Fitting a helical minibinder to an 8-oxo-dGTP diphosphatase

A surface that mixes oily side chains with both kinds of charge poses an awkward problem. A partner must cover the hydrophobic groups while replacing the water it strips from the polar ones. This site on an 8-oxo-dGTP diphosphatase from Alphaproteobacteria is such a surface, built largely of loops and strands, and its partner here is an 87-residue minibinder.

The target sequence: MAETVGAALVRDGRVLLGLRASHKSFAGLWDIIGGHIETGETPWSALCRELDEELGISGIGGEPIGTFTIRDHHRSSILHIYSVTAWQGEPAVRNDEHSEIRWFELEEALRLPNIVTAQYRTVFESLERRGKRPEGGFV

The starting binder: MKYKKYISEEDVKEIKELFGDDEDSEYYTNLFMYDVLRKKGNYFVEEIEYLSSLDLDEIDEIYEKMKKKVEKNPKLRKLMEKLVNRN

This is the structural model for those sequences.
Amino acid sequence: MAETVGAALVRDGRVLLGLRASHKSFAGLWDIIGGHIETGETPWSALCRELDEELGISGIGGEPIGTFTIRDHHRSSILHIYSVTAWQGEPAVRNDEHSEIRWFELEEALRLPNIVTAQYRTVFESLERRGKRPEGGFV
Amino acid sequence: MKYKKYISEEDVKEIKELFGDDEDSEYYTNLFMYDVLRKKGNYFVEEIEYLSSLDLDEIDEIYEKMKKKVEKNPKLRKLMEKLVNRN
């Protein structure tokens, strides 16, 4: 069973998404930044590594917001999603996984027809609810 | 099923036949169809969405194999062009 992580970076009521590059499967769809959990990693340490590799950011702060399990004929996966509200550096495309990164208002993200999976709408709904809470100076 | 507006059942059978009886042949067929639809301006097809909900790194590896098979098989390349250009 594969385990993966996804980082929903949140800033000012917006979420950061990456446009899958033309050589990747599902090219042209918006994706939550993330990847595989490697041997010896926790979900959190994998998330931090992926954010450094793909976006060039460090000093990551956030919290888990959900876990998804998907099964089909011969494959299954677990996806750990984190809300990420603190980091050092400015996110930028650092490798060839994505051709673009873009900030979307959460309402816009909920309406995107070209997202990698409909399950991400559940993530965006959760982020929208969390953003309405008057806690923490990060949101 | 949204892809049937663009790719007939006969087309799906032809794609499947050209990829053969590989363990991953169903994935190759669906990824090939996604590429046809994307090139026609349709970036999301519900019938193959379940693949994007799996481990995307693993699906990317399968996609690389699919692309190599298409590169090596003129019939697959011609079928891709035919389907992309069909009105």

All structures are computed, and every change in binding is a model's prediction rather than a measurement. Each candidate carries substitutions in the binder and is compared with the parent sequence, the best design up to that point.

In the starting complex, binder residues L31, Y34, L51, S52 and L56 gather around the target's F26. Binder D24 and E58 form salt bridges with the target's R75, and binder E49, S52 and S53 hydrogen-bond to the target's V116–A118 segment.

The first candidate, E64Y, replaces a helix 5 glutamate that only grazes the target's H23. It is predicted to impair binding severely, and no reliable complex emerges. So faint a contact does not explain the result, though the ring may be hard to accommodate.

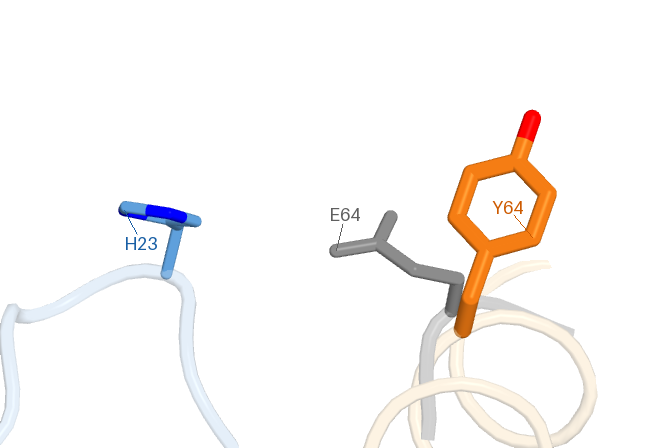
E64Y beside the target's H23, with the old side chain gray, the new one orange and target residues blue. These views use one predicted model apiece and draw its polar contacts as dashes; a bond that most other predictions lack is treated as absent in the text.

The next combines L54N, D55E and E58N. L54 lies against the target's I70 and R75, D55 touches target A2, T4 and H36 and hydrogen-bonds to the histidine, and E58 pairs with R75. The set is predicted to be strongly deleterious, leaving the binder without a dependable position. Lost hydrophobic cover, a displaced carboxylate and a missing salt bridge are all possible causes.

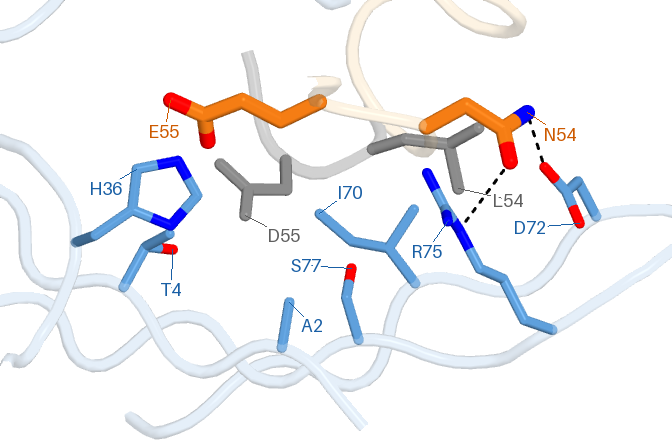
D55E and L54N near target residues including T4, H36, I70 and R75.

D55S alters just the loop aspartate that hydrogen-bonds to the target's H36. This is predicted to impair binding greatly, again with no trustworthy complex. Serine can form hydrogen bonds but is shorter and uncharged, so the site probably depends on aspartate's reach or charge.

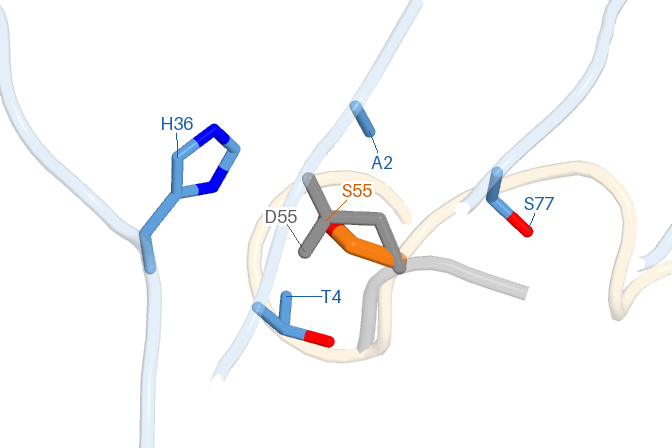
D55S with the target's A2, T4, H36 and S77.

L54Y, I62Y and K67M come together. L54 contacts the target's I70 and R75, I62 brushes R75, and K67 hydrogen-bonds to the backbone of target H23. The combination is predicted to be highly deleterious, and its placement is unresolved. Two new rings near one arginine may crowd it, but no single substitution can be blamed.

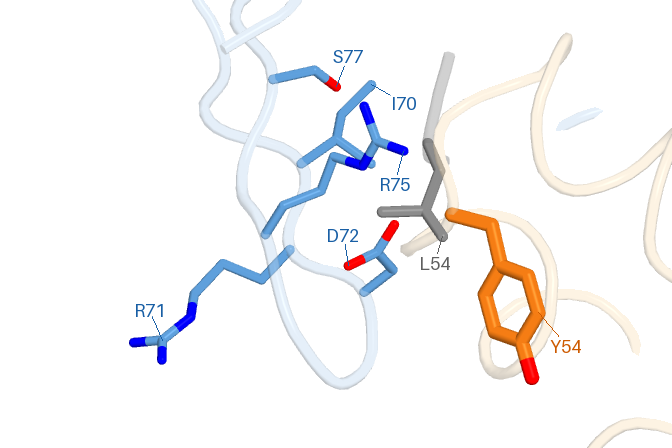
L54Y with the target's I70, R71, D72, R75 and S77.

I62W puts the largest side chain where isoleucine just reaches the target's R75. Predicted binding is sharply impaired, and the model finds no convincing arrangement. Tryptophan often stacks well on arginine, but this position may lack the room.

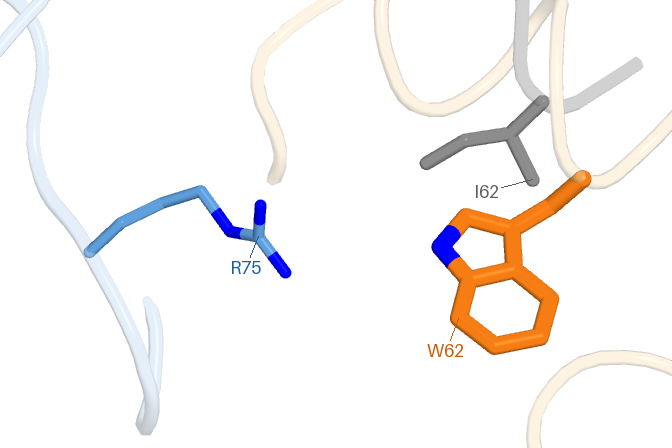
I62W beside the target's R75.

D60A removes a carboxylate that forms salt bridges with the target's R20 and K24 and hydrogen-bonds to both the backbone and side chain of target S25, although the target's acidic E97 is close. The change is predicted to be strongly deleterious, with no reliable pose. Alanine can supply none of these polar interactions, which likely outweighs any relief of repulsion.

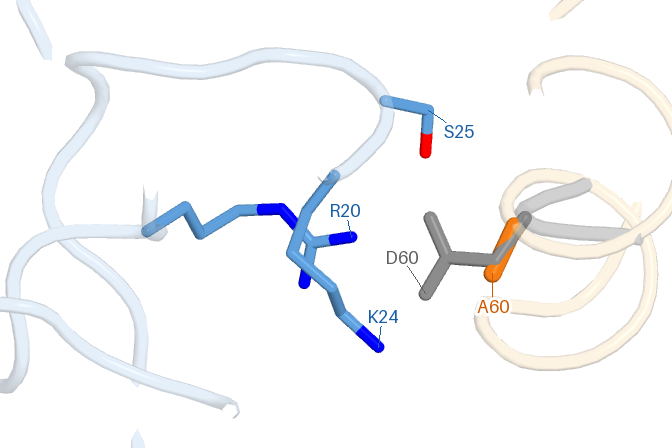
D60A laid onto the earlier design's pose, with the target's R20, K24 and S25.

D60N probes the same network with an amide of nearly the same shape. It too is predicted to impair binding severely and yields no credible complex. Since asparagine can still hydrogen-bond, the two results point to negative charge as what the target's R20 and K24 need.

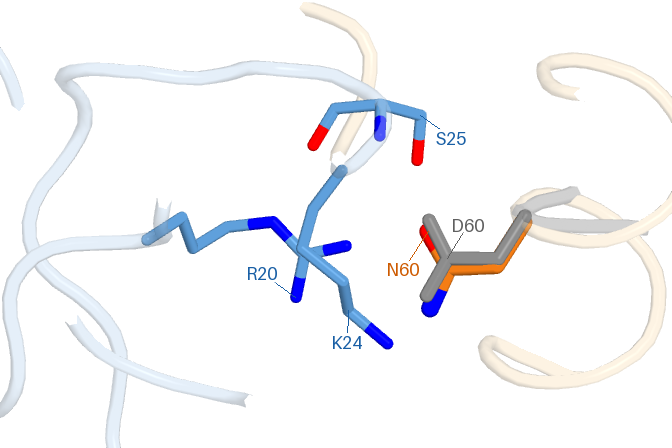
D60N laid onto the earlier design's pose, with the target's R20, K24 and S25.

K13E reverses a charge in helix 2, where the lysine has no stable contact with the target. It is predicted to improve binding and joins the parent sequence. The glutamate makes no stable contact either, so the interface offers no direct explanation.

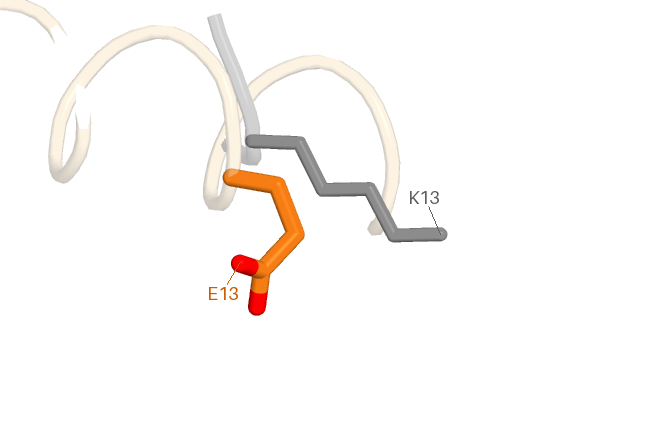
K13E, with no target residue close enough to be drawn.

Next come Y27D, L51Y and E58Y. Binder Y27 hydrogen-bonds to the target's D72 and rests on target H74 and R75, L51 meets target F26, and E58 in this parent only skims target A2, H36 and R75. The trio is predicted to be very deleterious. Y51 and Y58 contact F26 and R75 respectively, but D27 hardly reaches H74. Binder D55 takes up a salt bridge with R75 while D24 loses one, and binder E49 loses its hydrogen bond to target A118. Exchanging a well-seated ring for an acid near D72 is a plausible cost, though it is not tested alone.

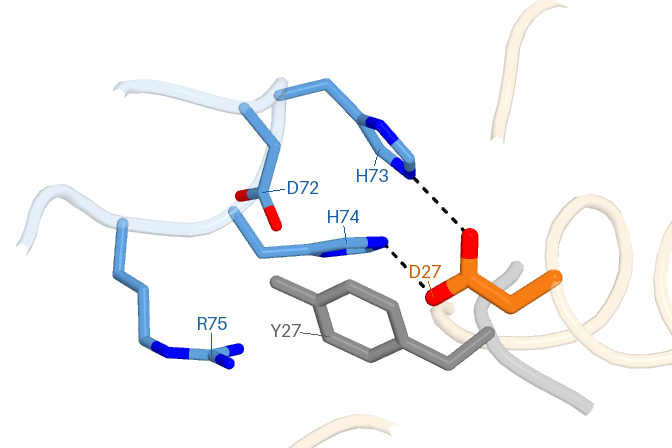
Y27D with the target's D72, H73, H74 and R75.

E64Y is tried on the parent sequence carrying K13E, where E64 still only grazes the target's H23. It is again predicted to impair binding greatly, with no settled pose. The penalty thus appears in both backgrounds, and the contacts still do not account for it.

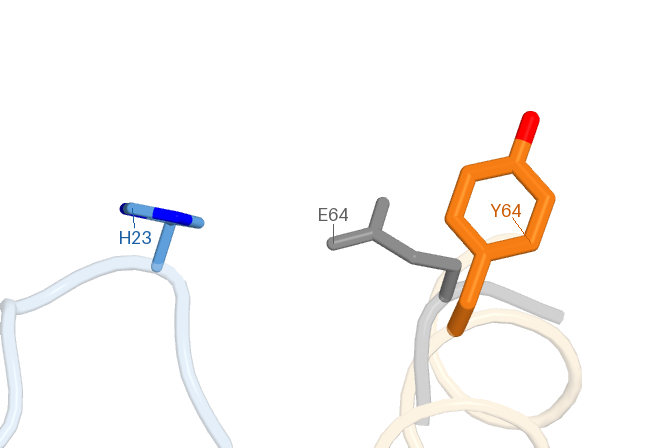
E64Y beside the target's H23.

I59V trims one methylene from a helix 5 residue at the margin of the target's S25 and F26. It is predicted to be strongly beneficial and is carried forward. Valine now packs against F26, as does binder V45, and binder E49 regains contact with the target's T117 and A118. The smaller side chain may let the helices settle more closely around the phenyl ring.

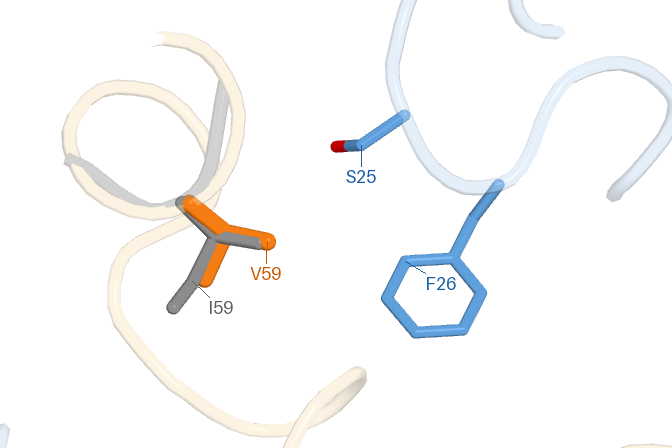
I59V with the target's S25 and F26.

The following candidate contains K39L, Y43N and I48F. K39 has no lasting target contact, Y43 lies on the target's G28, L29 and N114, and I48 touches target F26. Together they are predicted to improve binding, and all three enter the parent sequence. L39 remains without a partner, N43 hydrogen-bonds to the backbone of target P113, and F48 packs on F26. Binder E58 recovers its salt bridge with target R75, while binder Y34 loses contact with target A27 and L29, and binder Y50 with target D72. The new hydrogen bond and the aromatic pairing could both help, but their shares are unknown.

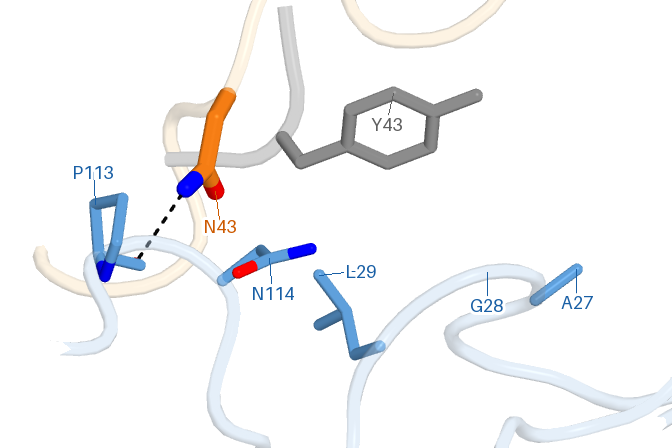
Y43N with the target's A27, G28, L29, P113 and N114.

Y34I, E49S and D55I alter three separate patches. Y34 touches the target's F26, E49 lies along target T117 and A118 and bonds to the latter's backbone, and D55 bonds to target H36. The predicted effect is strongly deleterious. I34 still meets F26, but binder L31 and F48 no longer do. S49 has no steady partner, and I55 touches target A2, T4 and S77 without the histidine bond. That loss echoes D55S, although the other substitutions may contribute.

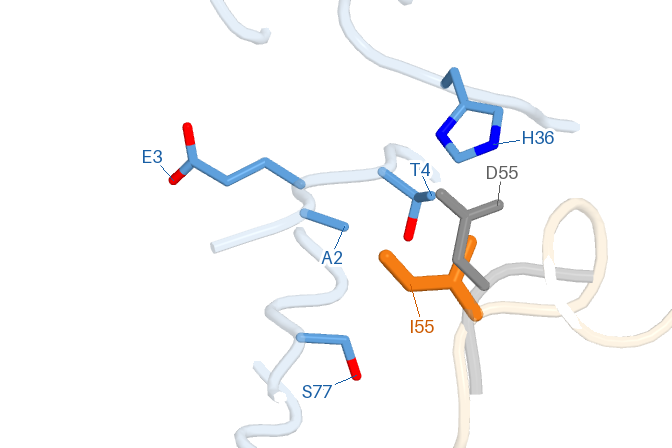
D55I with the target's A2, E3, T4, H36 and S77.

Y34F removes only the hydroxyl from a ring that lies against the target's F26. It is predicted to be neutral, and the parent sequence stands. Phenylalanine keeps that contact and adds target L29, while binder V45 leaves F26 and binder Y50 returns to target D72. The hydroxyl seems dispensable in this parent.

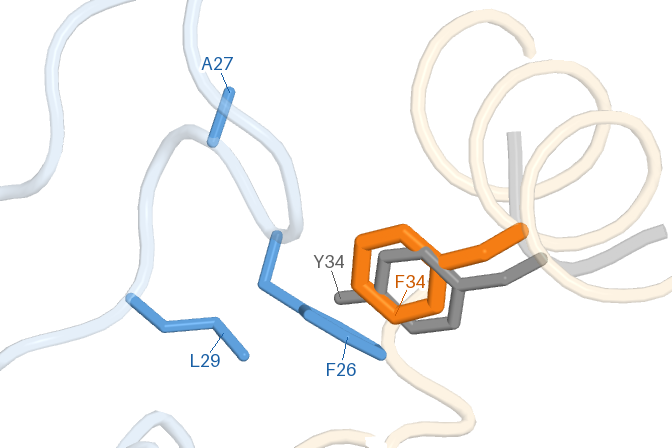
Y34F with the target's F26, A27 and L29.

K67N shortens the lysine that hydrogen-bonds to the backbone of the target's H23. Predicted binding is essentially unchanged, and lysine is kept. Asparagine makes no stable contact, which suggests that this peripheral bond is worth little, perhaps because water readily replaces it.

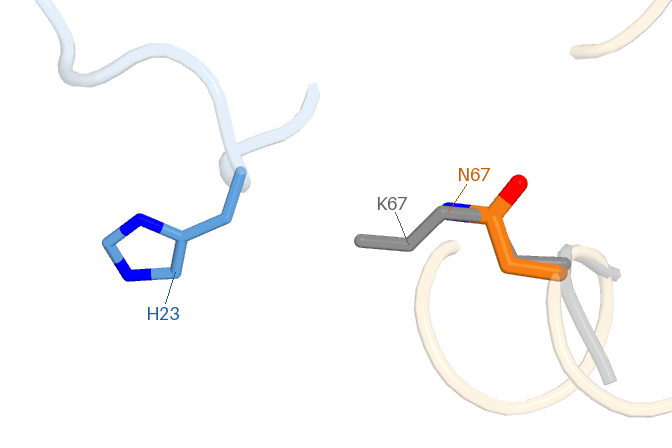
K67N beside the target's H23.

L54F, D57R and D60P are introduced together. L54 rests on the target's R75, D57 bonds to the backbone of target H36 near the acidic target residues E50 and E97, and D60 pairs with target R20 and K24. The candidate is predicted to impair binding severely and cannot be placed with confidence. Proline removes the charge at 60 and may distort helix 5, which could mask any benefit of an arginine near the target's acids.

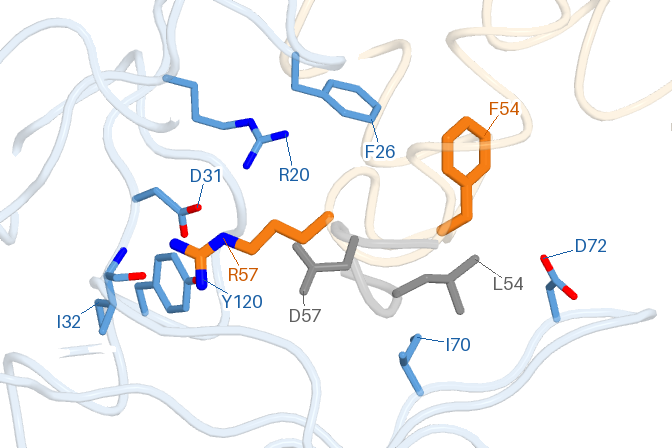
D57R and L54F laid onto the earlier design's pose, with target residues including R20, F26, D31, I70 and D72.

I62Y, now on its own, replaces an isoleucine that packs against the target's R75 in this parent. It is predicted to be strongly deleterious. Tyrosine both contacts R75 and hydrogen-bonds to it, yet binder L54 loses R75, binder Y27 loses target H74, and binder E49 packs less against target A118. As with tryptophan, a large ring seems to disturb its neighbors, at a cost that one new bond does not repay.

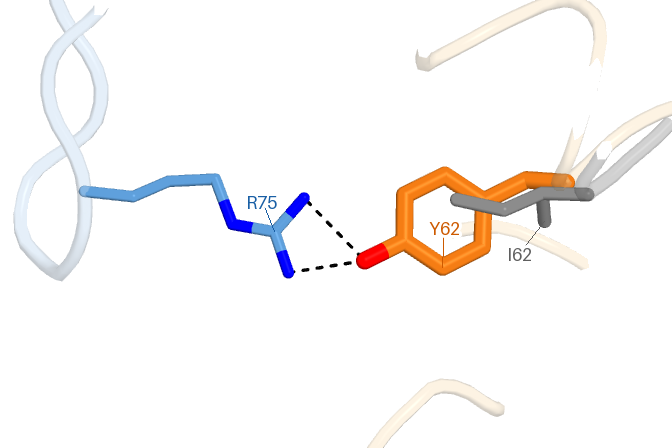
I62Y beside the target's R75.

E49D shortens the acid that lies along the target's T117 and A118. The change is predicted to be neutral and is not adopted. Aspartate gives up the packing but keeps the bond to the A118 backbone and adds one to T117, apparently an even exchange.

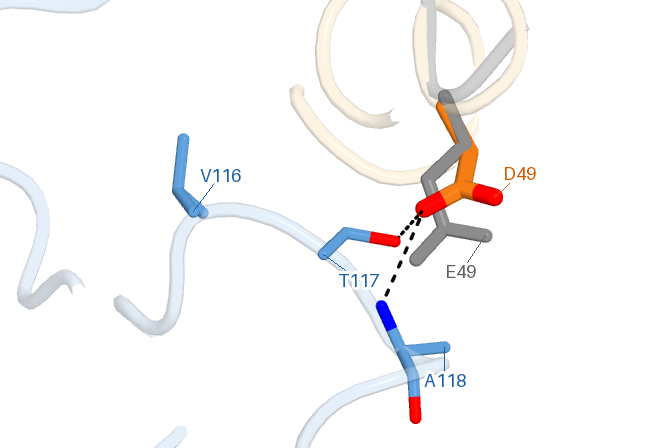
E49D with the target's V116, T117 and A118.

The best design carries K13E, K39L, Y43N, I48F and I59V. Its interface is modelled with confidence, and it is predicted to bind far better than the starting binder.

Its sequence: MKYKKYISEEDVEEIKELFGDDEDSEYYTNLFMYDVLRLKGNNFVEEFEYLSSLDLDEVDEIYEKMKKKVEKNPKLRKLMEKLVNRN

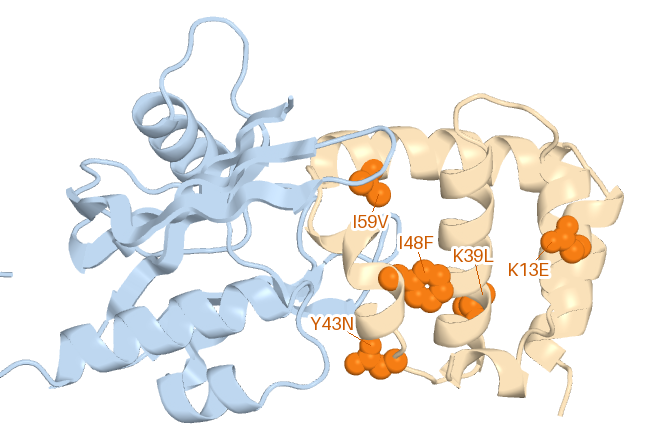
The final complex, with the target pale blue, the binder pale orange and side chains that differ from the start as orange spheres.

The predictions favor a close, mostly hydrophobic enclosure for the target's F26, formed by binder positions 31, 34, 45, 48, 51, 52 and 56. Either tyrosine or phenylalanine serves at 34. Valine is preferred to isoleucine at nearby 59, although its own contact with F26 is not evident in the final model.

Around this core, they favor aspartate at binder position 60 for the target's R20, K24 and S25, and aspartate at 55 for the target's H36. Either acid at 49 suits the target's T117 and A118, while the lysine at 67 appears optional. The target's R75 is held by binder acids at 24 and 58 and flanked by binder Y27, L54 and I62, though of these only position 62 is varied alone. The changes to avoid, as modelled, are loss of the charge at 60, replacement of the aspartate at 55, large aromatic rings at 62 and tyrosine at 64.